The starting design is an antibody Fv modelled against ribosome-binding factor A from Caldicellulosiruptor bescii. All structures here are computed, and the effect of each swap is inferred from predictions rather than measured.

Target: MQFERSDRVSEEIKKELSDIIQHDLKDPRLCAELISIVKVNMSKDLRHAKVYVSIFDKDKEKVETTMKALENAKPYIRREISRRISLRFTPEITFELDDSIEYGARISQILNQLNIPKEDENIEESEGEEEN

Starting design: VH: QVQLTESGPGLVAPSQSLSITCTVSGFSLIDYIVHWVRQPPGKGLEWLVVIFSFGKEEYNSALKSRLSISKDNSKSQVFLKMNSLQTDDTAMYYCARDAAMAYWGQGTTLTVSS VL: DIELTQSPATLSVTPGDSVSLSCRASQSVSNDLHWYQQKSHESPRLLIKYATELESGIPSRFSGSGSGTDFTLSINSVETEDFGMYFCQQDLGASFTFGGGTKLEIK

Co-folded model of the target and the binder:
């Protein structure tokens, strides 16, 4: 039961974070070509949310700038999550960059269909793998 | 070390405008949110306005028509402007950082009097 | 706007007493409720953030509890340096409203 509850909250946070990033932040420093929320891992006590973010851009500096902008927006993001999702405690949010091979393969497939050049041939495994 | 320092005109006549500056050091304004809060003599704290790290502004609804906030990230300065001053705008004006306001300036006194 | 009602308005105590200060929100603020102390002629000082988290450098005799609409600041064994004003403040709504304050004074 508690495992199922944290999974449902994780999915709700993922949906709301995606909307906040796409529509609310309006920060020119969110400058990477593609930004996606891959996964949200909630702790069992619902106090911590680890957010895995996939950022695609040929320019590595744009990836770093985008991550920094997400970190700097945490106070706003936290308030928006608290307003949109009824939780007893608003979880502490940690952003981690996810370079999983599977996600990279999907992006490469989409780029091939659109005839858009790839920048990076080697994709490292994500370190944010789940242990629960 | 984090510091915030308010500066302003001290004394202003009714119906005029206030312009006060919060100068910050020890952090960058692109990374943190900053509030303005005031306290009339002998009274409680009244939140006025916040500017978020990415530039979004949120205002006390009762005062919104008279307030504006802006910042210059390169000069490490946050600006408060308030129009149509009345004697009951007499207060200590503070700037503060973070959502849970962990860092406060010393405040600057504004007196609105003829 | 979310209104915060603090009670009592004034609390007179002897050093060594234990006290509780109340903050009630007009609608749920989750745990987005903070407590501040303000001594005469000083800037406010953050004591408790997010309802229960003690700020670094604050004595452990201070603690916070509650969530939703009802919040309490507790001081175990009041010391003479604790007299002053106490404010709650929420940051969930569109504003960052403060409560009206509780004055803690010597009996």
């Amino acid at each position: 039961m508690q495992f199922e509850r944290s999974d449902r909250v994780s999915e709700e946070i993922k949906k709301e974070l995606s909307d906040i990033i796409q529509h609310d932040l309006k920060d020119p420093r969110l400058c990477a070509e593609l930004i996606s929320i891959v996964k949200v891992n909630m702790s069992k006590d619902l106090r911590h949310a680890k957010v895995y973010v996939s950022i695609f851009d040929k320019d590595k500096e744009k990836v770093e700038t985008t991550m920094k902008a997400l970190e700097n927006a945490k106070p706003y993001i936290r308030r928006e999550i608290s307003r949109r999702i009824s939780l007893r405690f608003t979880p502490e949010i940690t952003f981690e960059l996810d370079d999983s091979i599977e996600y990279g393969a999907r992006i490469s497939q989409i780029l091939n269909q659109l005839n858009i050049p790839k920048e990076d041939e080697n994709i490292e495994e994500s370190e944010g793998e789940e242990e629960n | 070390q984090v510091q915030l320092t308010e500066s302003g005109p001290g004394l202003v006549a009714p119906s005029q405008s206030l312009s006060i500056t919060c100068t910050v050091s020890g952090f960058s304004l692109i990374d943190y949110i900053v509030h303005w809060v005031r306290q009339p003599p002998g009274k409680g704290l009244e939140w006025l306005v916040v500017i978020f790290s990415f530039g979004k502004e949120e205002y006390n609804s009762a005062l919104k028509s008279r307030l504006s906030i802006s910042k210059d990230n390169s000069k490490s300065q946050v600006f408060l402007k308030m129009n149509s001053l009345q004697t009951d705008d007499t207060a200590m004006y503070y700037c503060a950082r973070d959502a849970a306001m962990a860092y406060w300036g010393q405040g600057t006194t504004l007196t609105v009097s003829s | 706007d979310i209104e915060l009602t603090q009670s009592p308005a004034t609390l007179s105590v002897t050093p060594g007493d234990s006290v509780s200060l109340s903050c009630r929100a007009s609608q749920s603020v989750s745990n987005d409720l903070h407590w501040y102390q303000q001594k005469s002629h000083e800037s406010p000082r953050l004591l408790i953030k997010y309802a229960t988290e003690l700020e670094s450098g604050i004595p452990s005799r201070f603690s916070g509890s509650g969530s939703g609409t009802d919040f309490t600041l507790s001081i175990n064994s009041v010391e003479t340096e604790d007299f002053g004003m106490y404010f709650c403040q929420q940051d969930l709504g569109a504003s960052f409203t403060f409560g009206g304050g509780t004055k803690l004074e010597i009996k």

The prefixes H: and L: mark the binder's heavy and light chains, each numbered sequentially; unprefixed residues belong to the target. The Fv straddles a helical stretch from Asn72 to Arg83. The heavy chain meets Asn72, Tyr76 and a loop around Leu25, while the light chain meets Arg78, Arg79, Ser82, Arg83 and the loop from Leu87 to Thr90. Each trial modifies the parent, the best design so far.

## Trial 1: L:Leu92Ser

L:Leu92, in CDR-L3, rests against Ser82 and Arg83. Should it become serine, recognition of the target is predicted to continue essentially unaltered. The serine hydrogen-bonds to Ser82, and L:Asp32 gains a bond to Thr90, which may offset the lost packing. The parent stays.

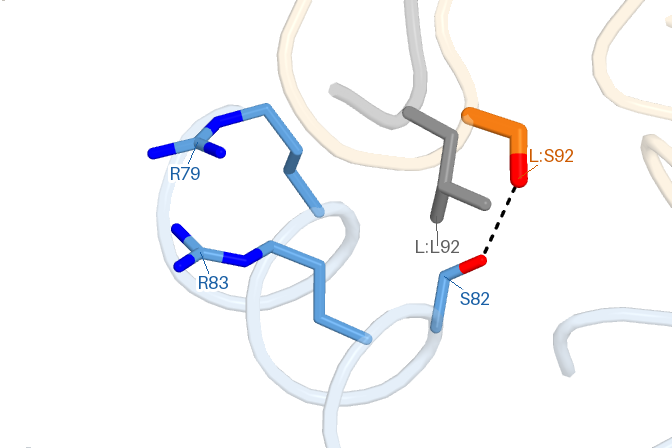
L:Leu92Ser beside Arg79, Ser82 and Arg83, with the old side chain gray, the new one orange and target residues blue. Only one of the repeated predictions is pictured each time, with dashes for its possible hydrogen bonds; the text follows the consensus of the predictions, so the two can differ.

## Trial 2: H:Phe52Asn, H:Ser53Tyr, L:Asp91Ala

H:Phe52 lies against Tyr76, H:Ser53 hydrogen-bonds to the Asn72 backbone, and the L:Asp91 backbone bonds to Arg79. Relative to the parent, these swaps make the predicted interaction far weaker, so they are dropped. The variant cannot be placed reliably. Losing an aromatic contact or crowding position 53 could be responsible.

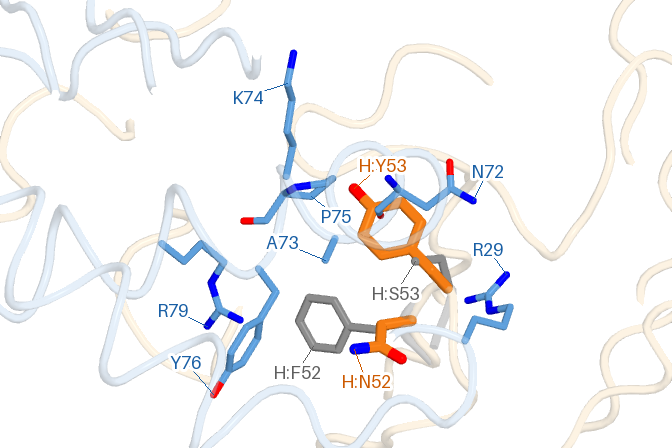
H:Phe52Asn and H:Ser53Tyr laid onto the parent's pose near Asn72, Tyr76 and Arg79.

## Trial 3: H:Ile33Ser, H:Ser53Gly, H:Phe54Leu

H:Ile33 grazes Pro75, H:Ser53 bonds to Asn72, and H:Phe54 nestles among Leu25, Asp27 and Tyr76. The variant shows much poorer predicted binding and is discarded. Its position on the target is uncertain. Every swap shrinks a side chain, so the heavy chain may no longer fill this surface.

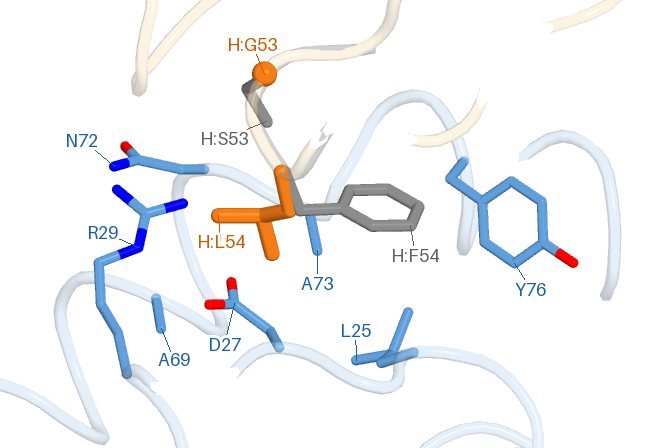
H:Phe54Leu and H:Ser53Gly laid onto the parent's pose near Leu25, Asp27, Asn72 and Tyr76.

## Trial 4: H:Phe52Asn, L:Gly93Asn

H:Phe52 contacts Tyr76, and the L:Gly93 backbone bonds to Arg79. Seemingly, the variant's modelled affinity is far lower than the parent's, and it is set aside. No dependable arrangement emerges. H:Phe52Asn recurs from trial 2, which casts suspicion on it, though replacing glycine could also distort CDR-L3.

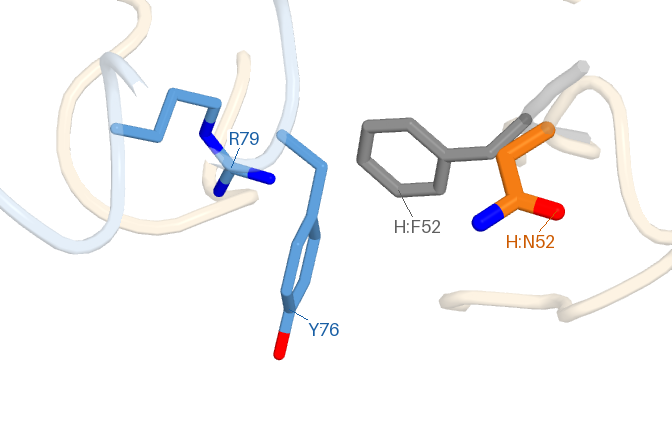
H:Phe52Asn laid onto the parent's pose beside Tyr76 and Arg79.

## Trial 5: L:Phe96Met

L:Phe96, in CDR-L3, presses against Arg79. The prediction is that methionine here strengthens binding, and this variant becomes the parent.

Methionine keeps the Arg79 contact. Elsewhere, H:Ile33 settles against Pro75 and H:Phe54 reaches Ala73, although H:Lys56 loses its hydrogen bond to Tyr76 and H:Glu58 approaches the like-charged Glu80. A flexible, nonpolar side chain may fit the arginine better than a rigid ring, letting the heavy chain sit closer.

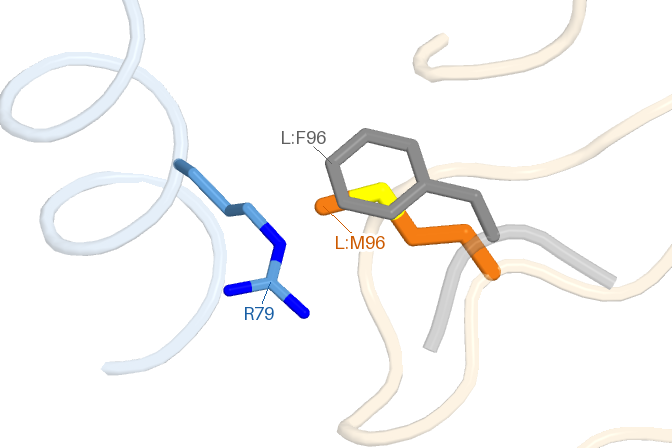
L:Phe96Met beside Arg79.

## Trial 6: L:Ser30Phe, L:Asp91Glu, L:Met96Gln

In the new parent, L:Ser30 hydrogen-bonds to Thr90 and the backbone of its loop, while L:Asp91 and L:Met96 engage Arg79. Predicted affinity after these swaps: reduced. The parent stays.

L:Phe30 leans on Ser82, Ser86 and Leu87 but makes no hydrogen bonds, and L:Glu91 and L:Gln96 only skim Arg79. L:Asp32 and L:Leu92 lose their hold on Ser82. A new salt bridge from H:Asp31 to Arg29 apparently cannot make up for the looser light chain.

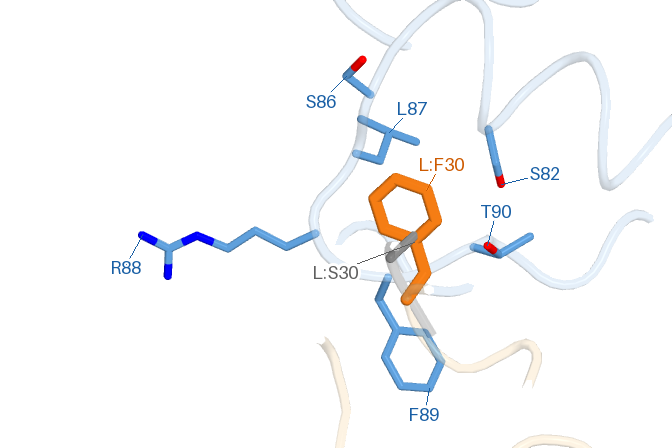
L:Ser30Phe beside Ser82 and the loop from Ser86 to Thr90.

## Trial 7: H:Phe52Trp, L:Asn31Glu

H:Phe52 touches Tyr76; L:Asn31 lies against Phe89 and bonds to Arg78 and the Thr90 backbone. Should both swaps be made, recognition is expected to deteriorate, so neither is kept.

Tryptophan spreads across Pro75, Tyr76 and Arg79. Glutamate keeps Phe89 and forms a salt bridge with Arg47, but gives up the asparagine's hydrogen bonds. Neighboring contacts with Ser82, Leu87 and Phe89 also disappear. Disturbing this network may cost more than the added contacts repay, though either swap could be the cause.

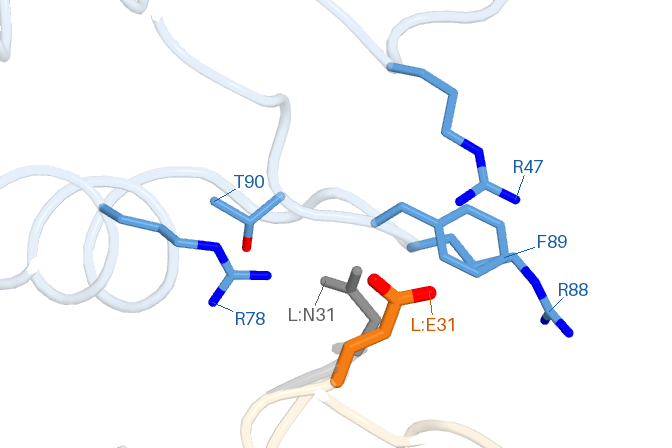
L:Asn31Glu among Arg47, Arg78, Phe89 and Thr90.

## Trial 8: H:Ile30Thr

H:Ile30, in CDR-H1, bonds to Arg29 through its backbone. Relative to the parent, threonine makes the modelled interaction neither appreciably stronger nor weaker. The backbone bond persists and another forms with Asn72, so the side chain probably matters little. The parent stays.

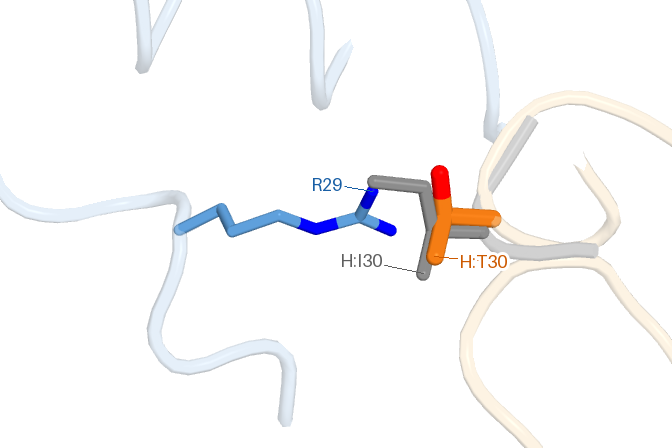
H:Ile30Thr beside Arg29.

## Trial 9: H:Phe52Tyr, H:Glu58Asp

H:Phe52 contacts Tyr76, while H:Glu58 forms salt bridges with Arg79 and Arg83 close to Glu80. The variant shows roughly unchanged predicted binding and is not adopted.

Tyrosine preserves the ring contact and hydrogen-bonds to Arg79, as does the L:Ala94 backbone. The shorter aspartate keeps Arg79 but is clear of both Arg83 and Glu80. Gains and losses plausibly cancel.

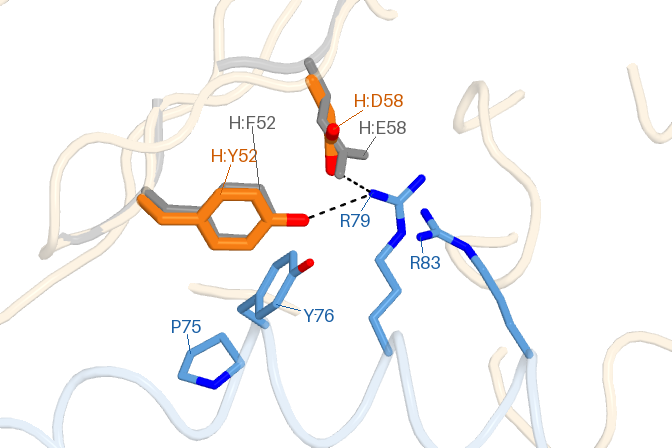
H:Phe52Tyr and H:Glu58Asp near Tyr76, Arg79 and Arg83.

## Trial 10: H:Phe52Leu, H:Glu58Gly

These swaps replace the same ring against Tyr76 and the same acid beside Arg79 and Arg83. Modelled affinity appears far lower than the parent's, which is retained. The complex is too uncertain to read contacts from. Leucine may be a poor substitute for a flat ring, and glycine may loosen the end of CDR-H2.

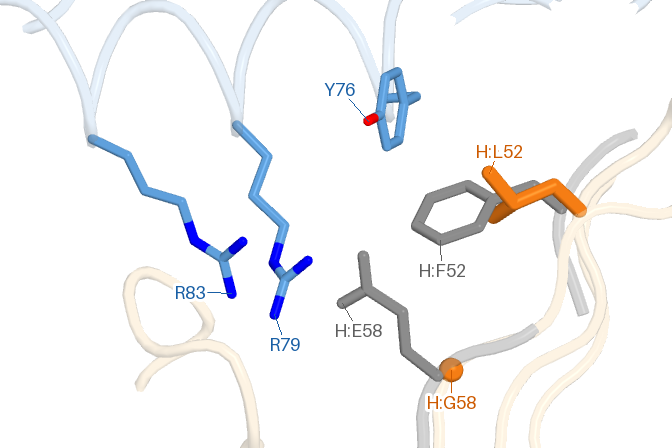
H:Phe52Leu and H:Glu58Gly laid onto the parent's pose near Tyr76, Arg79 and Arg83.

## Trial 11: H:Phe52Leu, L:Asp32Thr, L:Leu92Ala

H:Phe52 meets Tyr76, L:Asp32 pairs with Arg78 and bonds to Ser82, and L:Leu92 covers Ser82 and Arg83. The expectation is that these swaps greatly weaken binding, and they are dropped. Again no trustworthy placement results. Position 92 has already accepted a small residue, so the missing ring or the neutralized aspartate seems the likelier cause.

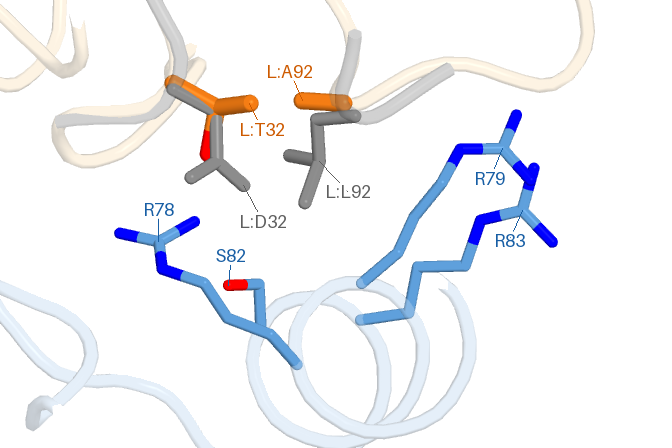
L:Asp32Thr and L:Leu92Ala laid onto the parent's pose near Arg78, Ser82 and Arg83.

## Trial 12: H:Phe54Tyr

H:Phe54, in CDR-H2, sits among Leu25, Asp27, Ala73 and Tyr76. Computed affinity after the swap: sharply reduced. The parent stays.

Tyrosine loses Ala73 but keeps the other neighbors, while H:Asp31 pairs with Arg29 and H:Lys56 bonds to Tyr76. These contacts hardly explain so large a drop. Perhaps the pocket has no room or suitable partner for a buried hydroxyl.

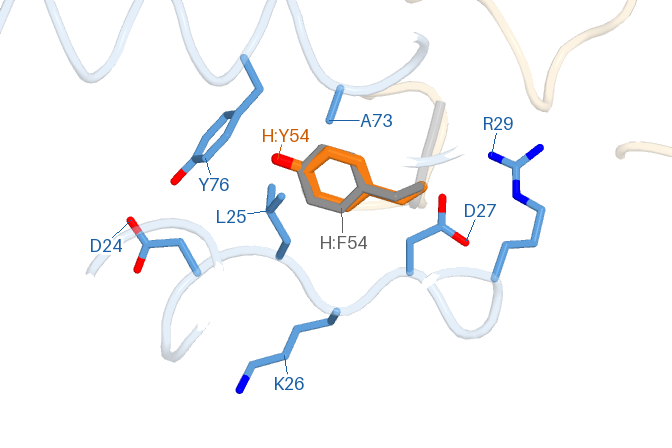
H:Phe54Tyr among Leu25, Asp27, Ala73 and Tyr76.

## Trial 13: H:Ile30Thr, L:Ser30Asn, L:Asp91Glu

H:Ile30 and L:Asp91 bond through their backbones to Arg29 and Arg79, respectively, and L:Ser30 bonds to the loop around Thr90. Should these swaps be made, recognition is predicted to improve. All three enter the parent.

L:Asn30 turns to Ser82, bonding to its side chain and backbone, while L:Asn31 gains a backbone bond to Arg88. L:Glu91 keeps the Arg79 bond, H:Thr30 adds Asn72, and H:Asp31 forms a salt bridge with Lys68. Since H:Ile30Thr alone made little difference, the light-chain swaps may matter more, but neither is tested separately.

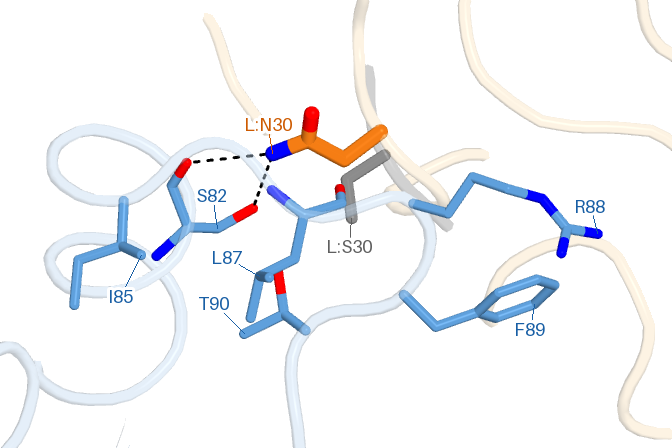
L:Ser30Asn near Ser82, Leu87, Arg88 and Thr90.

## Trial 14: H:Ile33Met, H:Glu58Ile

H:Ile33 rests on Pro75, and H:Glu58 bridges Arg79 and Arg83 near Glu80. Relative to the parent, the pair makes the predicted interaction stronger, and both are carried forward.

Methionine keeps the Pro75 contact, while isoleucine only brushes Tyr76 and Arg79. The salt bridges are evidently dispensable in this combination. Relief of repulsion from Glu80 or a better fit at Pro75 might help, but the contacts do not settle it.

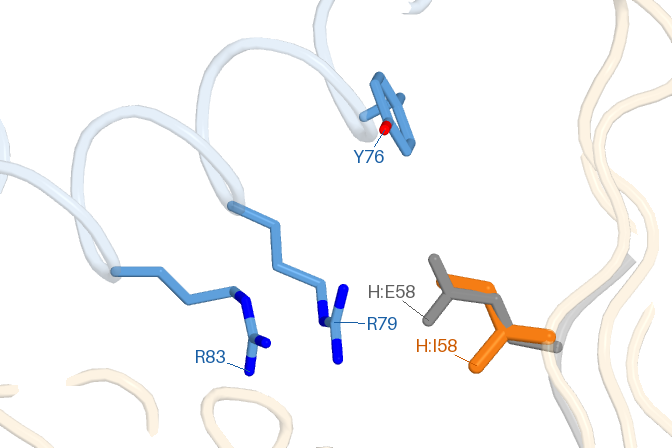
H:Glu58Ile near Tyr76, Arg79 and Arg83.

## Trial 15: H:Phe54Ile, L:Glu91Lys

H:Phe54 occupies the pocket between Leu25 and Tyr76, and the L:Glu91 backbone bonds to Arg79. The variant shows far poorer predicted binding and is not kept. Its orientation is unresolved. Branched isoleucine may fill the pocket badly, and lysine brings positive charge toward an arginine-rich surface.

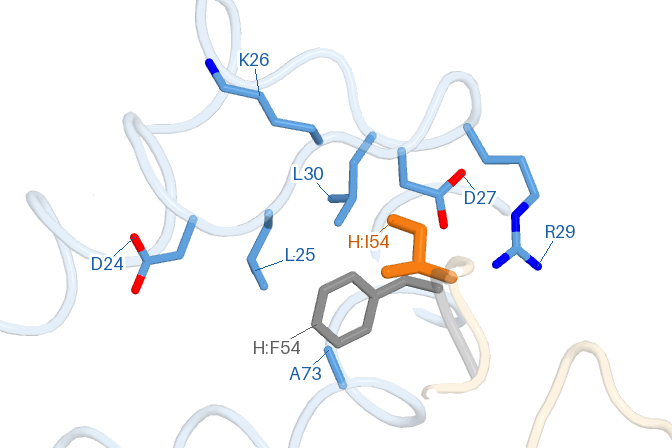
H:Phe54Ile laid onto the parent's pose near Leu25, Asp27 and Ala73.

## What the target wants

The best design comes from trial 14 and carries H:Ile30Thr, H:Ile33Met, H:Glu58Ile, L:Ser30Asn, L:Asp91Glu and L:Phe96Met. Its interface is confidently modelled, and its predicted binding is far stronger than the starting design's.

Final design: VH: QVQLTESGPGLVAPSQSLSITCTVSGFSLTDYMVHWVRQPPGKGLEWLVVIFSFGKEIYNSALKSRLSISKDNSKSQVFLKMNSLQTDDTAMYYCARDAAMAYWGQGTTLTVSS VL: DIELTQSPATLSVTPGDSVSLSCRASQSVNNDLHWYQQKSHESPRLLIKYATELESGIPSRFSGSGSGTDFTLSINSVETEDFGMYFCQQELGASMTFGGGTKLEIK

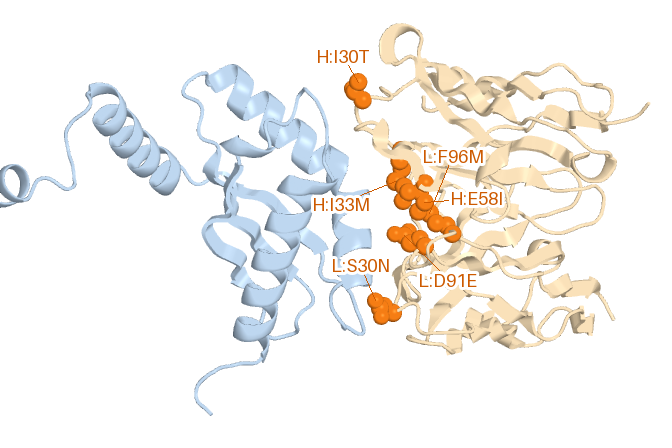
The final complex, with the target pale blue, the binder pale orange and side chains that differ from the start as orange spheres.

On the heavy chain, the predictions favor rings around Tyr76: phenylalanine at H:54, and phenylalanine or possibly tyrosine at H:52. They also favor keeping H:Ser53 against Asn72 and a nonpolar H:33 against Pro75. H:58 need not be charged.

On the light chain, they favor compact hydrogen-bonding residues at L:30 and L:31 for Ser82 and the Thr90 loop, with aspartate at L:32 for Arg78. Arg79 is best met by the backbones of an acidic L:91 and L:Gly93, together with methionine at L:96. H:30 and L:92 tolerate some change.

The clearest thing to avoid is tyrosine at H:54. Nonaromatic residues at H:52 or H:54, phenylalanine at L:30, glutamate at L:31 and lysine at L:91 are also disfavored, though each appears only alongside other swaps.